The target is a stress responsive protein from Bradyrhizobium.

Target sequence: MFLHVVMMQFNRDADAQFHQRVQHYCARIKSECDGVAGYDFQPNLASRSDGLDHAVIGAFADSAAHDRYQVSSAHQEMKAYMASFIERLVVCDSEIQTFS

Starting antibody Fv, numbered sequentially along each chain: VH: EVQLQQSGPELVQPGASVKISCKTSGYISSKQSIHWVKQSHGKSLEWIGGIKLKDLKTSYKQSFKDKATLTVDKSSSTAYMELNSLTSEDSAVYYCATTNLRYWGQGTLVTVSA VL: DILLTQSPAILSVSPGERVSFSCRASQSVSDKLHWFQQRINGSPRLLIEYAQFTASGIPSRFSGSGSGTDFTLTINSVESEDIADYYCQQGKSLPLTFGSGTKLEIK

Computed backbone of the complex, before any changes:
Amino acid sequence: MFLHVVMMQFNRDADAQFHQRVQHYCARIKSECDGVAGYDFQPNLASRSDGLDHAVIGAFADSAAHDRYQVSSAHQEMKAYMASFIERLVVCDSEIQTFS
Amino acid sequence: EVQLQQSGPELVQPGASVKISCKTSGYISSKQSIHWVKQSHGKSLEWIGGIKLKDLKTSYKQSFKDKATLTVDKSSSTAYMELNSLTSEDSAVYYCATTNLRYWGQGTLVTVSA
Amino acid sequence: DILLTQSPAILSVSPGERVSFSCRASQSVSDKLHWFQQRINGSPRLLIEYAQFTASGIPSRFSGSGSGTDFTLTINSVESEDIADYYCQQGKSLPLTFGSGTKLEIK
Repeated sequence: MFLHVVMMQFNRDADAQFHQRVQHYCARIKSECDGVAGYDFQPNLASRSDGLDHAVIGAFADSAAHDRYQVSSAHQEMKAYMASFIERLVVCDSEIQTFS
Repeated sequence: EVQLQQSGPELVQPGASVKISCKTSGYISSKQSIHWVKQSHGKSLEWIGGIKLKDLKTSYKQSFKDKATLTVDKSSSTAYMELNSLTSEDSAVYYCATTNLRYWGQGTLVTVSA
Repeated sequence: DILLTQSPAILSVSPGERVSFSCRASQSVSDKLHWFQQRINGSPRLLIEYAQFTASGIPSRFSGSGSGTDFTLTINSVESEDIADYYCQQGKSLPLTFGSGTKLEIK
């Protein structure tokens, strides 16, 4: 399983409408991309978040599914929409064993 | 970028059949469908049916069940709609479109000679 | 089948005016109501999906609102390139259905 985690800090323009729009993109990605086991936009609940208050968390069947997601129209549109709201981000991409 | 390219215009005689192609480019997952839409000149849009790419299951508007047949050739990324037993009532522009009608082909004019 | 009733059939306005297009469904479609633009000799183009979300590349002057049975497409300040037919379409139930359209004309 390929895990894709993007932790982000947003500027003050990121309001409830921004969150709703991003959640709509997450639904599109789940419906339009093959090999997506999960794809969510959620608050970072950790106290040691370093100001990265939200995360996109994607779980893919393999790295090939992640590669197809990367070039998908849903992801490209989401990335273009979010770009002006992001002050910084950190990405963790890793291959993991299935949770048991 | 997703693009749909349809076959060119058709001039056909009554009683004949026509098969319209819709070639897709860009990434389109197996979770998506290809839909077909009819537009008679100067009139609104009418959904004909759709085909799911995963299992090739089809759905049709009742009035098109005996008129249209939807297929997909996955190896060429091409969807097809065949219209049979053509009459002047079938003269229209026909569109293909992806899931939620997000991306559309350019349309194919079918003219059934009187 | 879910009937979509669009009103008015024709809108004739001057550049810069605000216009609204109405779409009423015969039964609830929740938020599964979409708006399309079709210019002369063009294919339909997705403007608004799920009542309120603008599609990629659509100018910010376009917005959508409503849920259930009553839906509105709004152009905040009409431009000459907005001359087109506008259709609503429901995706709640098969068969998918379209409204009869509203033609936008510019004076």

All structures and binding effects described here come from computation rather than measurement.

## Design 1: heavy-chain Arg102 to Tyr

Heavy-chain Arg102, in CDR-H3, forms a salt bridge with target Glu32 and lies against target Arg28 despite their like charges. With Tyr here, the design ranks worse than the starting antibody, which remains the template, the best design so far. No reliable pose emerges, but losing the charge pairing with Glu32 plausibly costs more than relieving the repulsion gains.

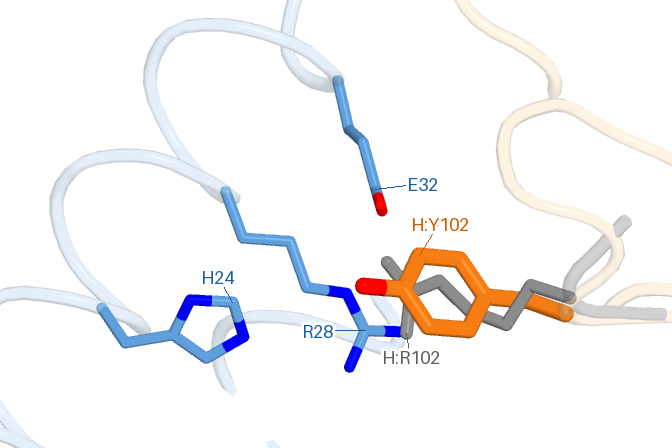
Heavy-chain Arg102 to Tyr, with the old side chain in gray, the new one in orange, and target His24, Arg28 and Glu32 in blue. Throughout, dashed lines are the polar contacts of just the one model drawn; the description keeps to bonds found in a majority of the models.

## Design 2: heavy-chain Ser29 to Arg

In CDR-H1, heavy-chain Ser29 hydrogen-bonds to the backbone of target Glu32 and touches target Cys33 and Asp34. The substitution is predicted to destabilize the complex and is dropped. Its contacts are uncertain, though a long Arg may not fit so close to the target backbone.

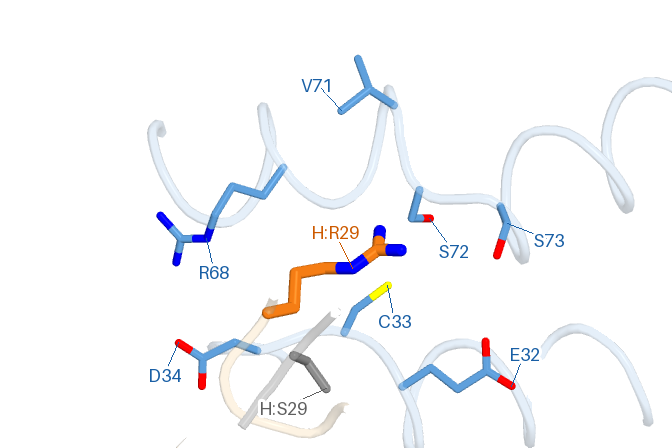
Heavy-chain Ser29 to Arg, with target Glu32, Cys33, Asp34 and nearby residues.

## Design 3: light-chain Gln52 to Asn and Phe53 to Ser

Both positions lie in CDR-L2, where Gln52 grazes target Gln20 and Phe53 covers Gln20, Arg21 and His24 on a target helix. The pair ranks far worse than the template. The complex cannot be modelled with confidence. Removing the broad aromatic contact is the likelier cause, but the two effects are not separated.

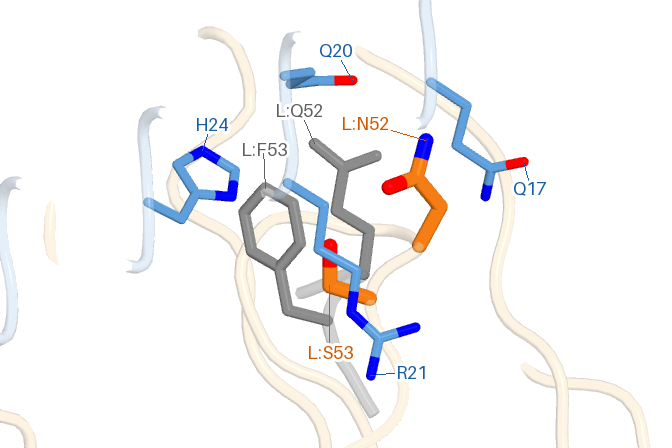
Light-chain Gln52 to Asn and Phe53 to Ser, with target Gln17, Gln20, Arg21 and His24.

## Design 4: heavy-chain Tyr27 to Arg

Heavy-chain Tyr27, in CDR-H1, hydrogen-bonds to the backbone and side chain of target Asp34 and rests against target Arg68 and Ser72. The Arg variant is a poorer predicted binder, so Tyr stays. With no dependable pose, the reason is tentative: Arg gives up the ring and could bring a positive charge next to Arg68.

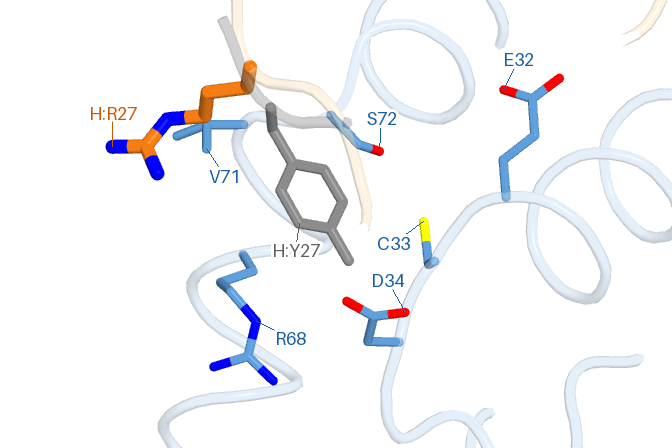
Heavy-chain Tyr27 to Arg, with target residues including Asp34, Arg68 and Ser72.

## Design 5: light-chain Thr54 to Pro

Light-chain Thr54, in CDR-L2, hydrogen-bonds through its backbone to target Arg21. Pro leaves the ranking essentially unchanged and is not adopted. It keeps that bond, as a proline carbonyl can, and adds contact with Arg21 that seems to bring no net benefit.

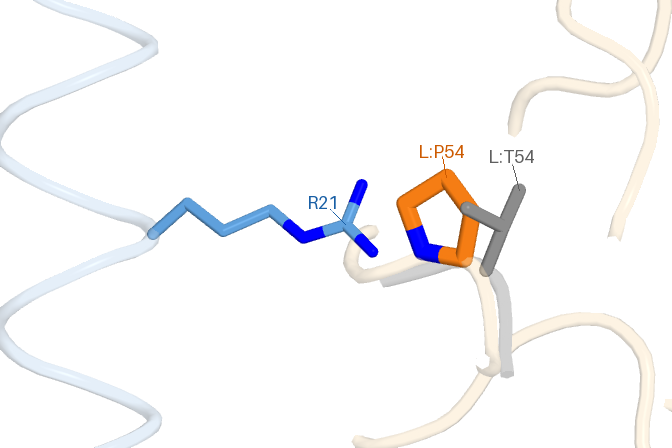
Light-chain Thr54 to Pro beside target Arg21.

## Design 6: light-chain Tyr50 to Asn and Thr54 to Arg

In CDR-L2, Tyr50 leans on target His24, while the Thr54 backbone bonds to target Arg21. This design is expected to be a weaker binder and is set aside. Its pose is unresolved. Losing the ring beside His24, adding a positive charge near Arg21, or both could be responsible.

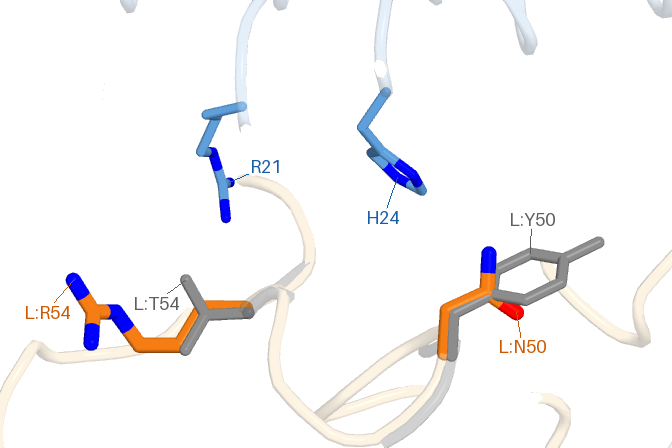
Light-chain Tyr50 to Asn and Thr54 to Arg, with target Arg21 and His24.

## Design 7: heavy-chain Thr99 to Ile

Heavy-chain Thr99, in CDR-H3, has no consistent contact with the target. Ile is predicted to stabilize the complex, and this design becomes the template.

The larger, nonpolar side chain reaches target Glu32, and the CDR-H1 contacts shift. Heavy-chain Ser29 trades its hydrogen bond to the Glu32 backbone for one to target Asp34, and heavy-chain Gln32 gains one to the backbone of target Ser31. The benefit may come from both the added packing and this rearrangement.

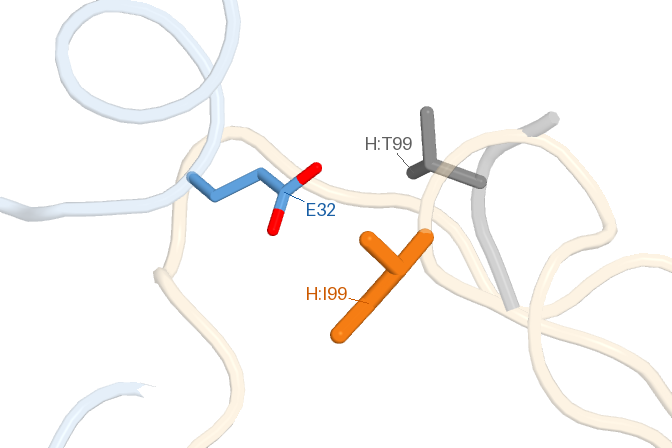
Heavy-chain Thr99 to Ile beside target Glu32.

## Design 8: heavy-chain Gln32 to Asn

Heavy-chain Gln32, in CDR-H1, now hydrogen-bonds to the backbone of target Ser31. Shortening it to Asn gives a far poorer predicted binder than the new template. No trustworthy pose is available, but the same amide on a side chain one carbon shorter probably cannot take up the same position.

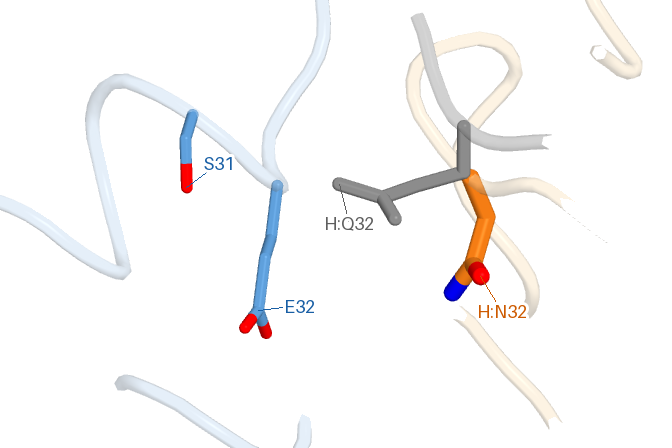
Heavy-chain Gln32 to Asn, with target Ser31 and Glu32.

## Design 9: light-chain Phe53 to Tyr

The ring of light-chain Phe53 lies across target Gln20, Arg21 and His24. Tyr ranks about level with it, and the template keeps Phe. Tyr preserves those contacts and adds a hydrogen bond to Gln20, which suggests that the ring does the useful work and the extra bond adds little.

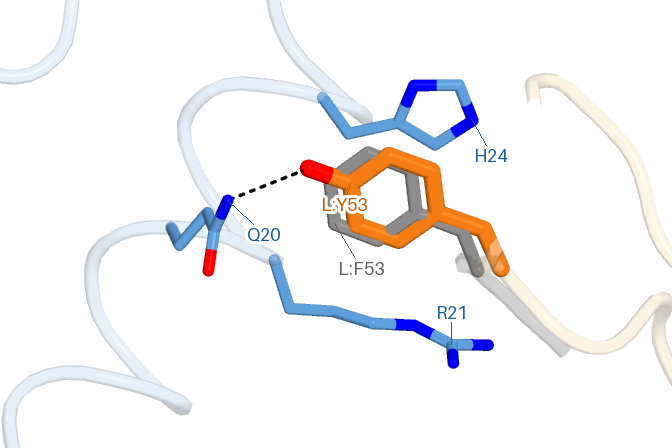
Light-chain Phe53 to Tyr, with target Gln20, Arg21 and His24.

## Design 10: heavy-chain Gln32 to His

This substitution puts a ring in place of the amide that bonds to the backbone of target Ser31. The design ranks worse, so Gln stays. His keeps the hydrogen bond and also touches target Glu32, so the contacts do not explain the decline. Taken with Asn, it hints that the length and shape of Gln matter.

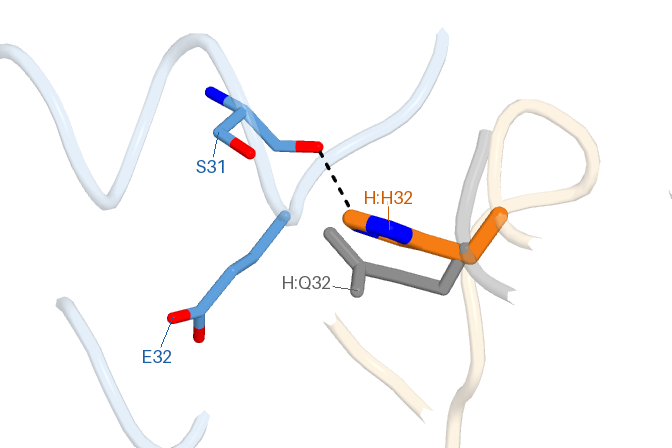
Heavy-chain Gln32 to His, with target Ser31 and Glu32.

## Design 11: heavy-chain Ser29 to Asn and Arg102 to Asp

In the template, Ser29 sits against target Glu32 and Cys33 and bonds to target Asp34, while Arg102 pairs with Glu32 beside target Arg28. Together the substitutions are predicted to destabilize the complex severely and are discarded. The new contacts cannot be assigned. Asp could repel Glu32 and Asn could crowd a tight site, but their shares are unknown.

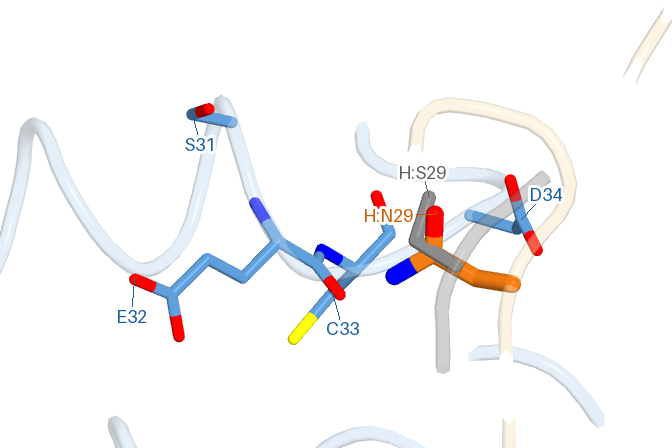
Heavy-chain Ser29 to Asn, overlaid on the template's pose, with target Ser31, Glu32, Cys33 and Asp34.

## Design 12: light-chain Phe53 to Leu

Leu replaces the aromatic ring spanning target Gln20, Arg21 and His24 with a branched aliphatic group. The result is expected to be a weaker binder than the template.

Leu reaches only His24. Light-chain Thr54 also loses a hydrogen bond to Arg21, although heavy-chain Lys31 gains contact with target Ser31. Hydrophobicity alone appears insufficient, since a flat ring covers more of this helix.

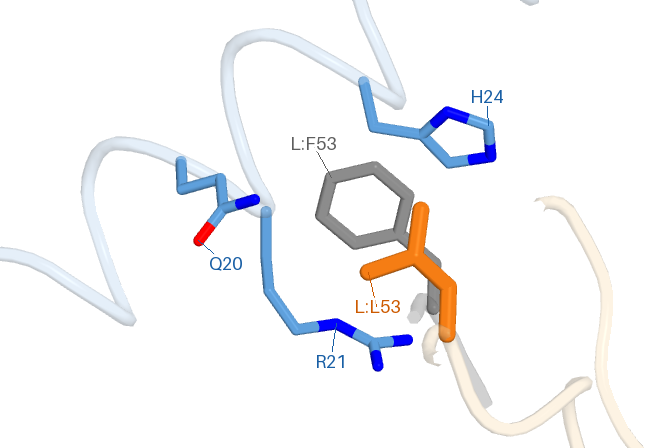
Light-chain Phe53 to Leu, with target Gln20, Arg21 and His24.

## Design 13: light-chain Lys92 to Tyr

Light-chain Lys92, in CDR-L3, makes no persistent contact with the target. Predicted binding is about the same with Tyr, and the template is unchanged. Tyr finds no steady partner either, so the position probably lies outside the interface.

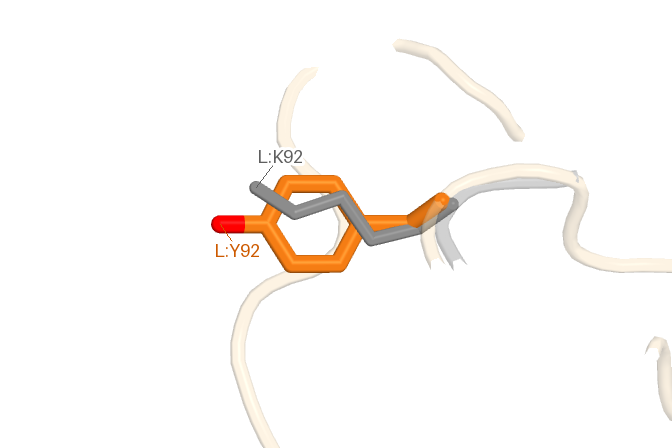
Light-chain Lys92 to Tyr, with no target residue near enough to show.

## Design 14: heavy-chain Tyr103 to Phe

Heavy-chain Tyr103, in CDR-H3, hydrogen-bonds to target Ser73 and Glu77. Removing its hydroxyl yields a better predicted binder, which becomes the template and also carries heavy-chain Ile99.

Phe rests against Ser73, and light-chain Glu49, a framework residue, gains a salt bridge with target Arg28. The hydroxyl's bonds may not have repaid the cost of taking it out of water, and the new salt bridge may contribute too.

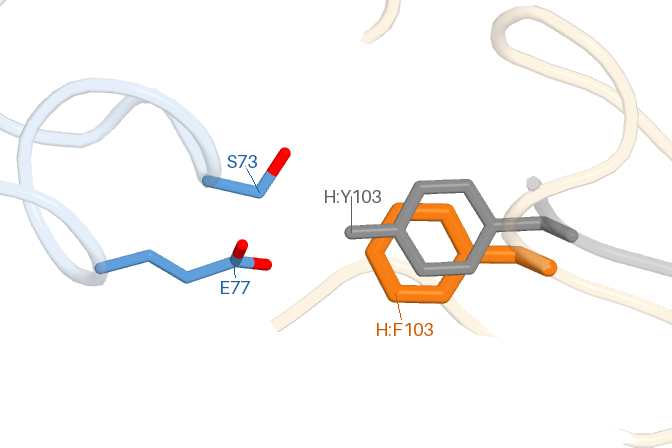
Heavy-chain Tyr103 to Phe, with target Ser73 and Glu77.

## Design 15: heavy-chain Ser29 to Arg

This substitution recurs on the updated template, where Ser29 touches target Glu32 and Cys33 and hydrogen-bonds to target Asp34. It ranks far worse and is not kept. Again no convincing pose forms. Acidic neighbors might seem to invite Arg, but lack of room likely outweighs any attraction.

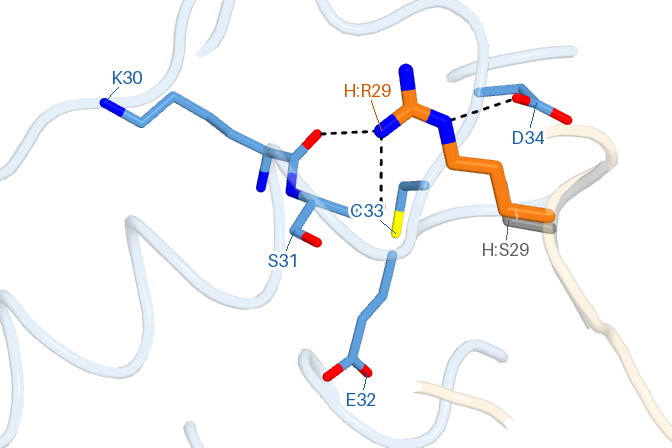
Heavy-chain Ser29 to Arg, with target Lys30 through Asp34.

## Design 16: heavy-chain Arg102 to Phe

Heavy-chain Arg102 still lies along target Arg28 and forms its salt bridge with target Glu32. Phe is predicted to destabilize the complex, so Arg is retained.

The ring keeps the Arg28 contact but cannot pair with Glu32. Hydrogen bonds from heavy-chain Gln32 to target Ser31 and from light-chain Thr54 to target Arg21 are lost, while light-chain Glu49 comes against Arg28 and near the like-charged target Glu77. Every replacement tried here is consistent with a need for positive charge.

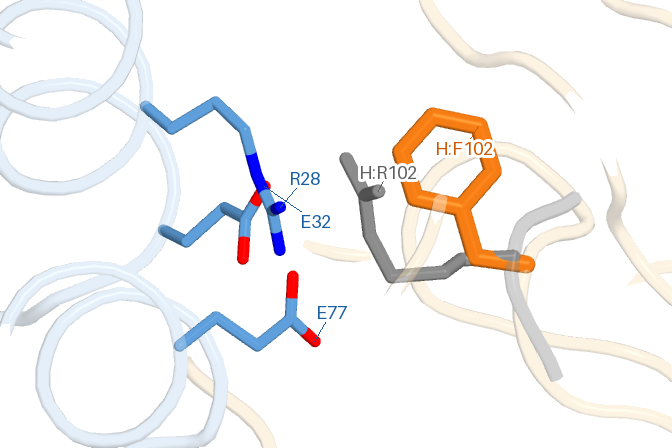
Heavy-chain Arg102 to Phe, with target Arg28, Glu32 and Glu77.

## Design 17: heavy-chain Ser29 to Gly and Ser33 to Thr

In CDR-H1, Ser29 contacts target Glu32, Cys33 and Asp34, whereas Ser33 has no regular target partner. The design is expected to be a stronger binder, and both substitutions enter the template.

Gly only brushes Glu32 and Asp34, and Thr makes no lasting contact. Heavy-chain Gln32 gains contact with target Glu32, but heavy-chain Tyr27 loses its bond to the Asp34 side chain and heavy-chain Lys31 its bond to the Cys33 backbone. These contacts do not readily explain the gain. Gly may let the loop settle or Thr may support it from within, and neither is tested alone.

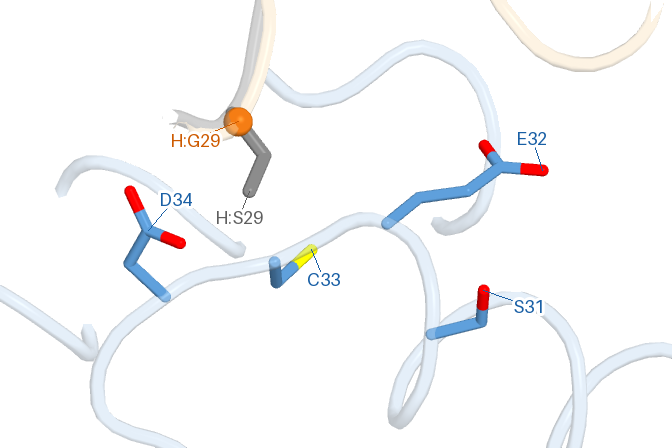
Heavy-chain Ser29 to Gly, with target Ser31, Glu32, Cys33 and Asp34.

## Design 18: heavy-chain Tyr27 to Gln

Heavy-chain Tyr27 now nestles among target Cys33, Arg68 and Ser72 and hydrogen-bonds to the backbone of target Asp34. Gln makes a much poorer predicted binder, and the template stands. Only the Arg68 contact survives. As with Arg, this suggests that the site needs a ring to fill it and to position the hydrogen-bonding group.

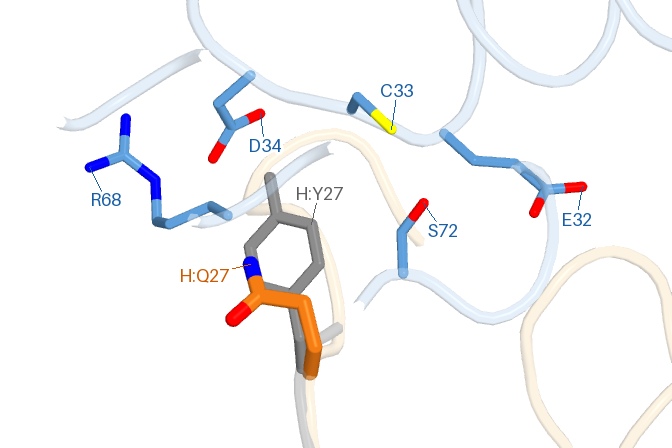
Heavy-chain Tyr27 to Gln, with target Glu32, Cys33, Asp34, Arg68 and Ser72.

## The resulting antibody

Design 17 is the best overall, carrying heavy-chain Ser29 to Gly, Ser33 to Thr, Thr99 to Ile and Tyr103 to Phe. It ranks far better than the start, and its interface is predicted with moderate confidence.

Final sequence: VH: EVQLQQSGPELVQPGASVKISCKTSGYIGSKQTIHWVKQSHGKSLEWIGGIKLKDLKTSYKQSFKDKATLTVDKSSSTAYMELNSLTSEDSAVYYCATINLRFWGQGTLVTVSA VL: DILLTQSPAILSVSPGERVSFSCRASQSVSDKLHWFQQRINGSPRLLIEYAQFTASGIPSRFSGSGSGTDFTLTINSVESEDIADYYCQQGKSLPLTFGSGTKLEIK

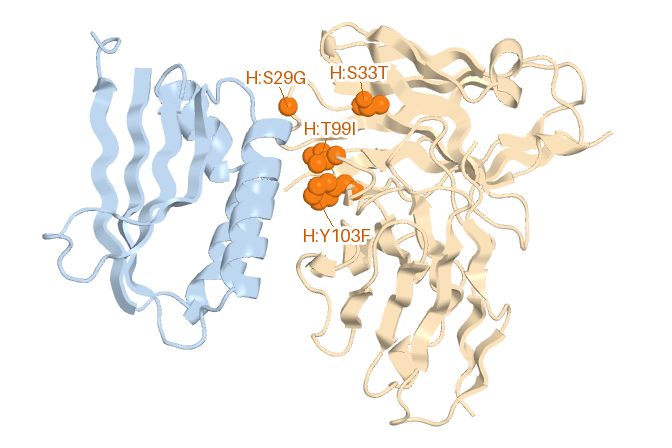
The whole final complex, with the target in pale blue, the antibody in pale orange and the side chains that differ from the start as orange spheres.

## What this target wants from a binder

Around target Lys30 through Asp34, the predictions favor a closely fitted heavy-chain CDR-H1. Tyr27 supplies a ring and a hydrogen bond, and Gln32 is preferred over Asn or His. Position 29 appears to need a small residue, either Ser or the Gly that arrives together with Thr33. Heavy-chain Ser30 and Lys31 also bond to this stretch but are untested.

In heavy-chain CDR-H3, the predictions favor positive Arg102 and nonpolar Ile99 against target Glu32, and Phe over Tyr at position 103 beside target Ser73. Across target Gln20, Arg21 and His24, they favor an aromatic residue, Phe or Tyr, at light-chain position 53. Light-chain Glu49, Tyr50 and Thr54 meet the same helix, and position 54 tolerates Pro.

The changes predicted to weaken binding, and so best avoided, are bulk at heavy-chain 29, loss of the positive charge at heavy-chain 102, replacement of heavy-chain Gln32, and removal of the rings at heavy-chain 27 or light-chain 53. An added hydrogen bond or contact does not by itself make a better predicted binder.